# Fitting a minibinder to glycerol-3-phosphate cytidylyltransferase

How do you grip a surface where greasy side chains, charges and exposed backbone lie side by side? Each asks for different chemistry, and a small helical binder has to supply it all from one face. That was the problem posed by this site on glycerol-3-phosphate cytidylyltransferase from Geminocystaceae. Every structure and outcome here came from computation, and none was measured at the bench.

The target: MEQLSRHIVYTAGTFDLLHKGHVELFRKCNQIGNFLIVVLNTDNFIETYKGQPPILSYEEREAIIITNSFVNQVIPNVECEKCFYTIKNHAVAHGYGNMFSIVIGDDWNSENYPIQMGVSNIDLDLFHRVVKYVPRYKGISTTDIKNRIIKQWQKSSDCGEK

The starting binder: ETLMVLLHRVYGEIIEEADEEVDDDSEEGEEYRVEVRNLFNDTAVEFLDENEGSTKSDEELYEEFRARIRRRVAVLRREF

Predicted starting complex, target first:
């Protein structure tokens, strides 16, 4: 085992109300590399990007994520515009060079094209070398969980407020 | 202009065609769209490494790559 090189994998997201779909993404990351770093969107980043704060704070989400057996490290994503550069800068600072992967699983359908993500032309080679796409897990979503909570709350309120 | 920038023009074309060909909501369609994106990345990296230091024109390289990726995508499509 000490002869195996470390293969760093980054995956970024909000991971609010952590669910099985998020854990499946982490599991797929573990199939691609052997050291998973979760790049976790800060509350300010989420509010800027989505117009709403997350249900759970950064600290609450971090605490849950780091207990997951597939996850080795959590770092914050504070850059509003470009997660790619948060990752690239972290990899450079820690001497990983270009020997890492970025797994894109949750947001790739609508906003994760290289040009739409603002990846500069000089970084397109690196982008295509390190990025791997995985399918989204379709069985559950944060929106599904929110809807279940709202529905149960309305039911409880209807029962108690006739 | 780097060769990867030229190959990236093919990326947009291939992705748009793949997205139009399948249903966004189906598991099989999403898997296909994911596989096309990964196939492009692998093919582009392979092609760049093969042609490092090449004396071919950018247009020759672009057309060779475009033909290669389109052929590979066609093969992939048959699996879906």
């Amino acid at each position: 085992m000490e002869q195996l090189s470390r293969h760093i994998v980054y995956t970024a997201g909000t991971f609010d109300l952590l669910h099985k779909g998020h854990v499946e993404l982490f599991r797929k990351c573990n199939q691609i590399g052997n050291f998973l770093i979760v790049v976790l969107n800060t509350d300010n980043f989420i509010e800027t990007y989505k117009g709403q704060p997350p249900i759970l704070s950064y600290e609450e989400r971090e605490a849950i994520i780091i207990t997951n057996s597939f996850v080795n490290q959590v770092i914050p994503n504070v850059e509003c515009e470009k997660c790619f550069y948060t990752i690239k800068n972290h990899a450079v600072a820690h001497g990983y060079g270009n020997m890492f992967s970025i797994v894109i699983g949750d947001d790739w359908n609508s906003e994760n094209y290289p040009i739409q993500m603002g990846v500069s032309n000089i970084d397109l080679d690196l982008f295509h070398r390190v990025v791997k796409y995985v399918p989204r897990y379709k069985g559950i979503s944060t929106t599904d969980i929110k809807n279940r909570i709202i529905k149960q709350w309305q039911k409880s309120s209807d029962c108690g407020e006739k | 202009e780097t060769l990867m920038v030229l190959l990236h023009r093919v990326y947009g074309e291939i992705i748009e065609e793949a997205d139009e060909e399948v249903d966004d909501d189906s598991e099989e369609g999403e898997e296909y769209r994911v596989e096309v994106r990964n196939l492009f990345n692998d093919t582009a990296v392979e092609f760049l490494d093969e042609n490092e230091g090449s004396t071919k024109s950018d247009e020759e390289l672009y057309e060779e790559f475009r033909a290669r990726i389109r052929r590979r995508v066609a093969v992939l499509r048959r699996e879906f």

The binder had 80 residues, so any residue here numbered above 100 belongs to the target. Its first helix lay against the target's helical stretch around Leu124 and His128. Its second ran from the target's Arg136 and Lys138, along the strand carrying Tyr133, to Arg129. Each mutant was built on the best design so far and compared with it.

## E1Q and V34W

The first mutant, E1Q with V34W, was a far poorer predicted binder. Glu1 had made no steady target contact, whereas Val34 had nestled against the target's Trp108, Tyr133, Val134 and Pro135. The mutant could not be placed with confidence, so its contacts were unknown. Crowding by the big indole ring was plausible, though the paired swaps left the cause open.

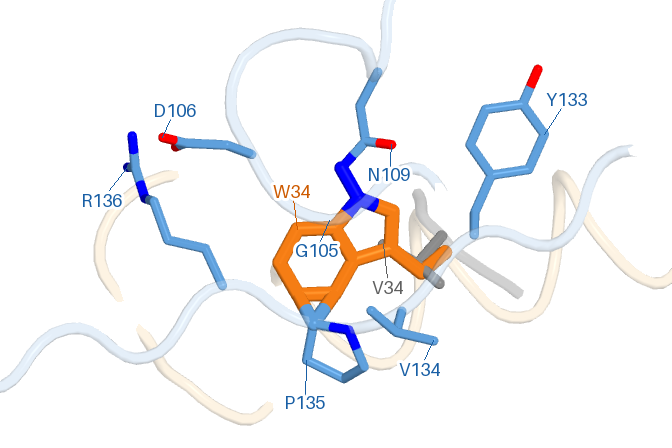
V34W near the target's Tyr133, Val134 and Pro135, with the old side chain gray, the new one orange and target residues blue. These views use one predicted model apiece and draw its polar contacts as dashes; a bond that most other predictions lack is treated as absent in the text.

## V45A and L48Q

Together, V45A and L48Q left predicted binding about where it was. Alanine kept valine's contact with the target's Arg129, and glutamine settled against Asp125, which leucine had only grazed. This edge seemed to tolerate smaller or more polar groups, but neither swap was kept.

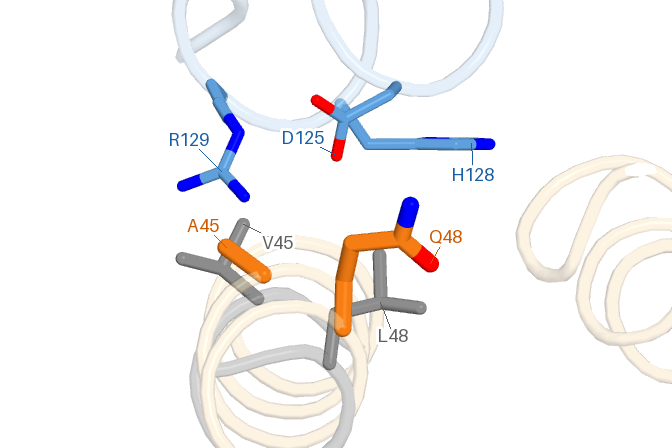
V45A and L48Q beside the target's Asp125, His128 and Arg129.

## D19S and F40L

Combining D19S with F40L was expected to hurt. Position 19 had no steady target contact either way. Phe40, however, had rested on the target's His128, and leucine lost that contact, while the binder's Val5, His8 and Glu30 each lost one too. A flat aromatic ring may suit the histidine better than a branched chain does, though F40L was never tried alone.

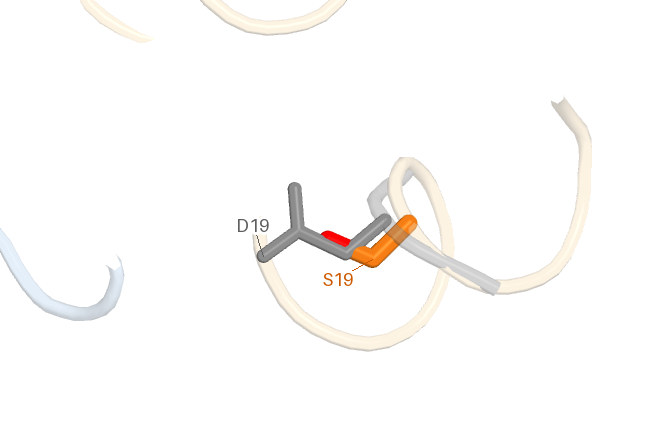
D19S, with the old binder laid onto the new pose and no target residue close enough to draw.

## V5H and D19L

V5H plus D19L also gave a poorer predicted binder. Histidine met the target's Asn121 just as valine had, and position 19 still made no steady contact. The losses lay elsewhere: His8 left the target's Leu124, and Glu30 and Val34 left Trp108. Either swap might have shifted how the binder sat.

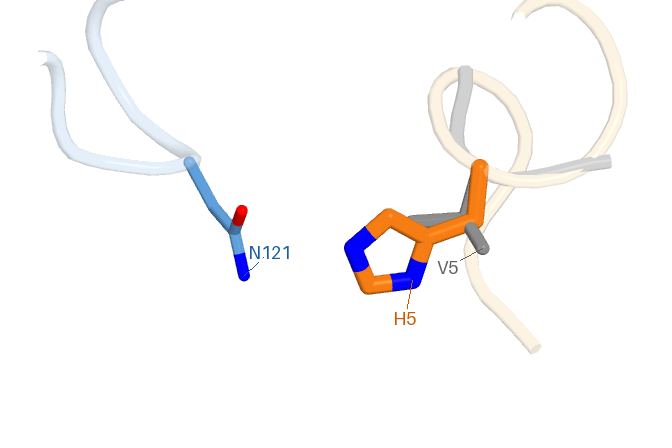
V5H beside the target's Asn121, with the old binder laid onto the new pose.

## I15Q

On its own, I15Q was expected to hurt. Neither residue at this first-helix position held a steady target contact, yet His8 lost the target's Leu124, and Glu30 lost Trp108 and its salt bridge to Arg136. Perhaps the hydrophobic isoleucine had helped hold the binder's helices in register.

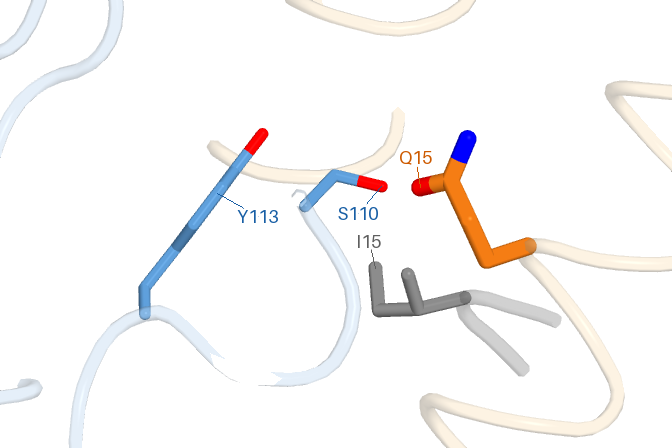
I15Q with the target's Ser110 and Tyr113.

## L48V

L48V produced a better predicted binder and became the best design so far. Why? The contacts did not say. Valine, like leucine, only brushed the target's Asp125 and Arg129, and Glu30 even lost its salt bridge to Lys138.

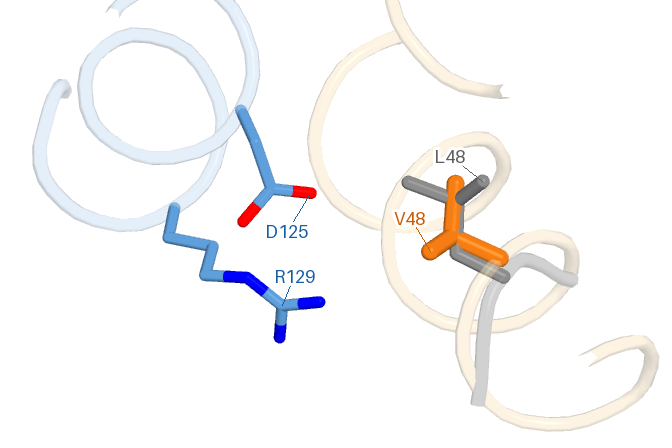
L48V near the target's Asp125 and Arg129.

## D24P

With Val48 now in place, D24P made no real difference to the prediction and was set aside. Asp24, in the loop between the first two helices, had lacked a steady contact. With proline there, the backbone hydrogen-bonded to the target's Lys138, and Glu30 regained its bridge to that lysine. Extra contacts evidently did not guarantee a gain.

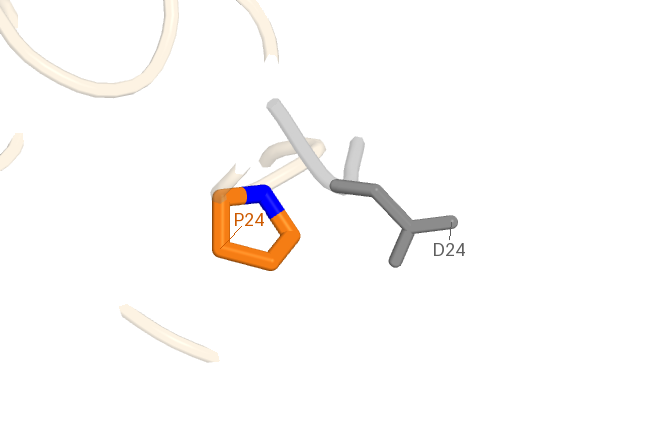
D24P, with no target residue close enough to draw.

## H8T

The H8T mutant was a poorer predicted binder. His8 had done two jobs, leaning on the target's Leu124 and hydrogen-bonding to His128. Threonine scarcely reached either, probably because it was too short. New contacts elsewhere, including a salt bridge from Arg37 to the target's Asp106, did not compensate.

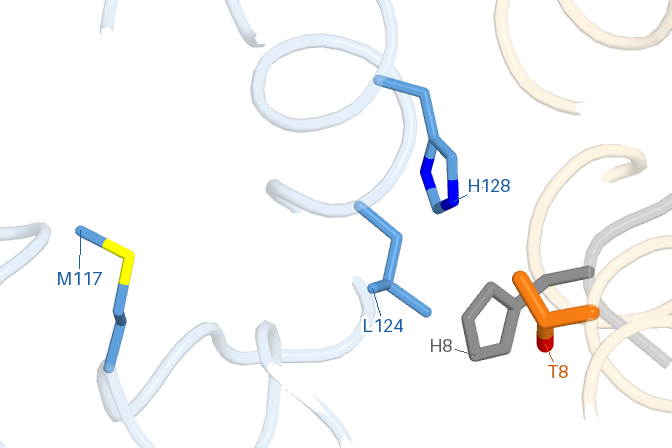
H8T among the target's Met117, Leu124 and His128.

## R77K

R77K was predicted to be neutral and was not kept. It preserved a positive charge on the third helix, with no steady target contact before or after. The binder's Val45 picked up the target's His128, to no clear benefit.

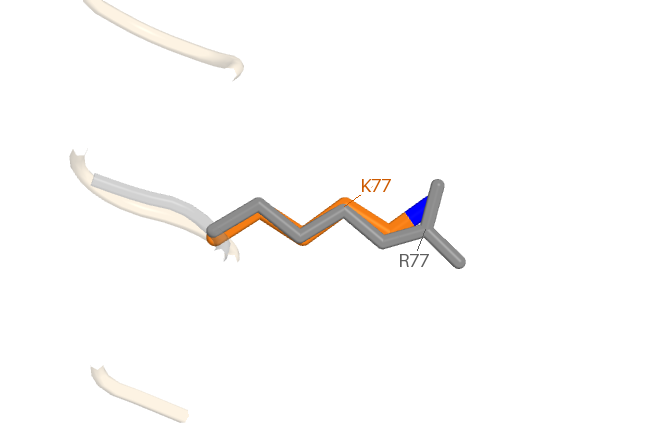
R77K, with no target residue near enough to be shown.

## Y11H

Predicted binding held level with Y11H, so tyrosine stayed. Tyr11 had lain against the target's His128 and hydrogen-bonded to Tyr133, while the shorter histidine only skimmed Glu111 and His128. Either those contacts mattered little, or the return of Glu30's bridge to Lys138 offset their loss.

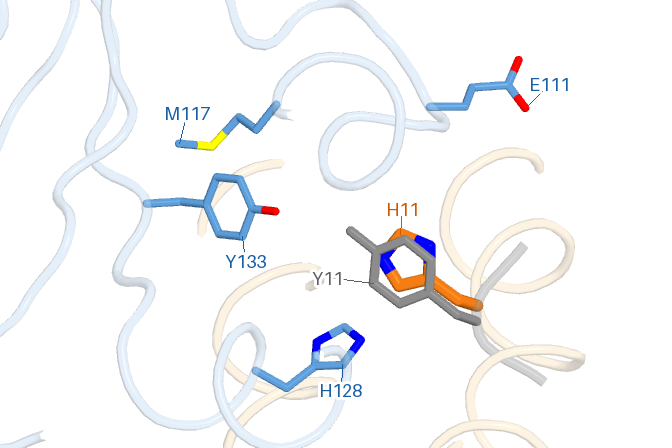
Y11H with the target's Glu111, Met117, His128 and Tyr133.

## V5A and D25E

Pairing V5A with D25E was expected to hurt. Alanine gave up valine's contact with the target's Asn121 and hardly touched Leu124. In the loop, glutamate lost both the salt bridge and the backbone hydrogen bond that Asp25 had made with the target's Lys138. His8 and Tyr11 shed contacts too, suggesting a loosened first helix, although Val34 and Arg37 gained Asp106. Either swap could have been responsible.

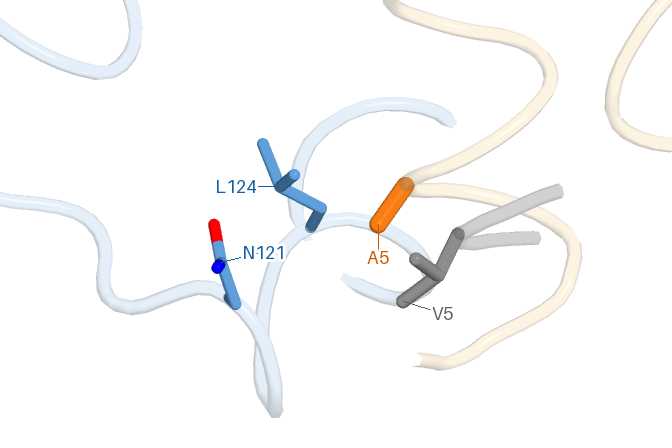
V5A near the target's Asn121 and Leu124.

## D25N and E27L

D25N and E27L came out about even in predicted binding, and neither was carried forward. Neutral asparagine surrendered Asp25's bonds to the target's Lys138. Meanwhile Leu27 rested against that lysine, which Glu27 had only grazed, and Glu30 bridged to it. The lysine could apparently be satisfied in several ways.

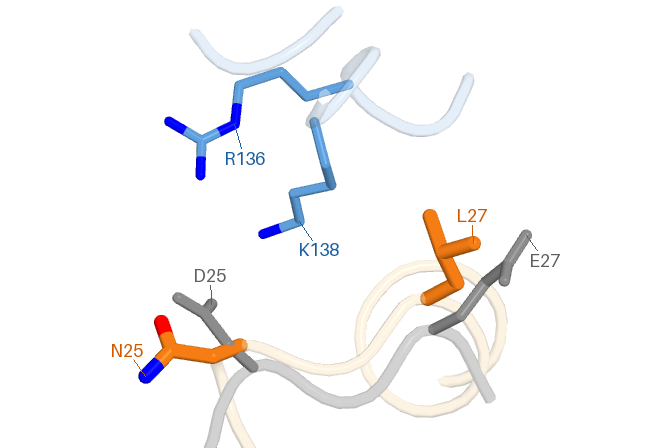
D25N and E27L beside the target's Arg136 and Lys138.

## E30T and V34W

E30T with V34W made a much poorer predicted binder. Threonine hydrogen-bonded to the target's Lys138 but lost glutamate's salt bridge and backbone hydrogen bond with Arg136. Tryptophan kept Tyr133, Val134 and Pro135, trading Trp108 for Ile104 and Tyr113, and the binder's Asp19 ended up near the target's like-charged Glu111. Both mutants carrying Trp34 had now fared very badly, which suggested excess bulk, although neither isolated it.

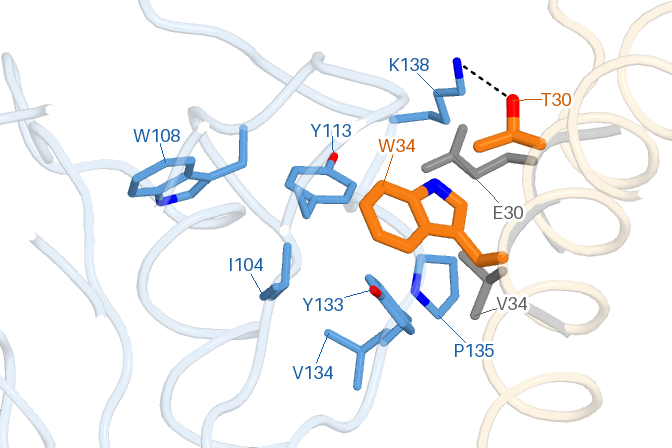
E30T and V34W among the target's Trp108, Tyr113, Tyr133, Pro135 and Lys138.

## R37Y

The prediction for R37Y was that it would hurt. Arg37, on the second helix, had lain against the target's Trp108 and Tyr133. Tyrosine kept Tyr133 but exchanged Trp108 for Tyr113, and Glu30's salt bridge moved from Arg136 to Lys138. A flexible, positively charged side chain may fit among these rings better than another stiff ring does.

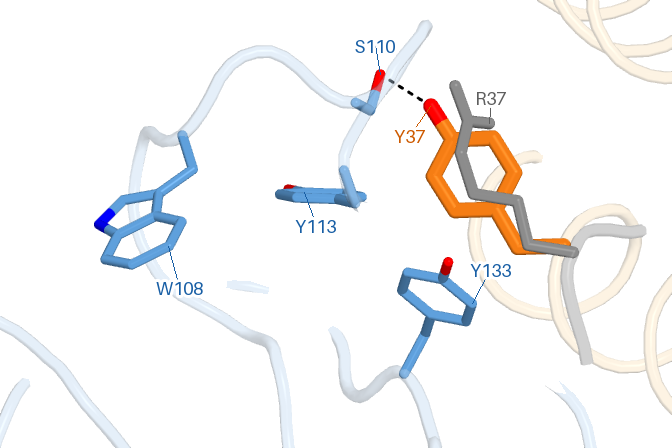
R37Y with the target's Trp108, Ser110, Tyr113 and Tyr133.

## V34A and N41S

V34A and N41S together were expected to help, and this mutant became the best design so far. Alanine let go of the target's Trp108 but kept Tyr133, Val134 and Pro135. Serine retained asparagine's hydrogen bond and packing with His128, losing the bond to Val131's backbone.

Elsewhere, Val45 gained His128 and Glu30 regained its Lys138 bridge, while hydrogen bonds from Tyr11 to Tyr133 and from Glu30 to Arg136's backbone disappeared. Two smaller side chains may have let the second helix sit more snugly, but the credit belonged to the pair.

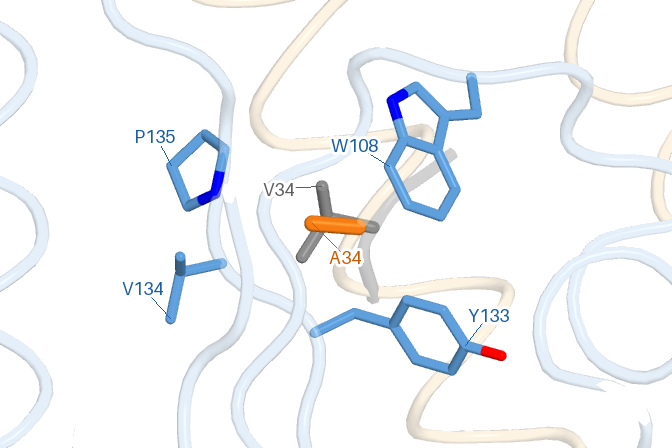
V34A against the target's Trp108, Tyr133, Val134 and Pro135.

## D25E

On that new background, D25E left the prediction essentially unchanged and was dropped. Aspartate and glutamate both only brushed the target's Lys138. That cast suspicion on V5A in the earlier pairing, though Asp25 had been more engaged then.

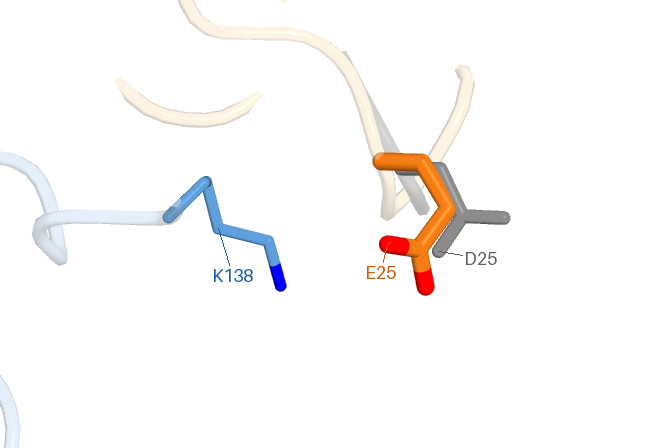
D25E near the target's Lys138.

## What this target wants

The overall best design carried V34A, N41S and L48V. It was a far better predicted binder than the start, with a confidently modelled interface.

Its sequence: ETLMVLLHRVYGEIIEEADEEVDDDSEEGEEYRAEVRNLFSDTAVEFVDENEGSTKSDEELYEEFRARIRRRVAVLRREF

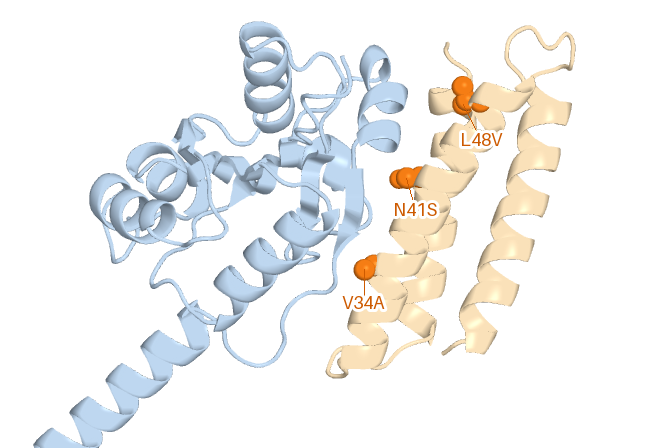
The final complex, with the target pale blue, the binder pale orange and side chains that differ from the start as orange spheres.

The predictions favored surrounding the target's His128, with the binder's His8 and a small polar Ser41 supplying hydrogen bonds, and Met4, Tyr11, Phe40 and Val45 supplying packing. Nearby, they favored valine at 5, against Asn121, and at 48, on the rim.

Along the target's strand, they favored a small side chain at 34, at least alongside Ser41, and arginine at 37, with Asn38 bonding to Tyr133's backbone. Acids met the target's positive charges at both ends: Glu30 paired with Arg136 and Lys138, and Asp49 with Arg129. Met4, Asn38 and Asp49 were never varied, so their importance was untested.

The predictions argued against threonine at 8, glutamine at 15 and tyrosine at 37. With less certainty, because the swaps came in pairs, they also discouraged tryptophan at 34 and replacing Val5, Asp19, Glu30 or Phe40. Overall, they favored a compact second-helix face, anchored by polar contacts, over added bulk.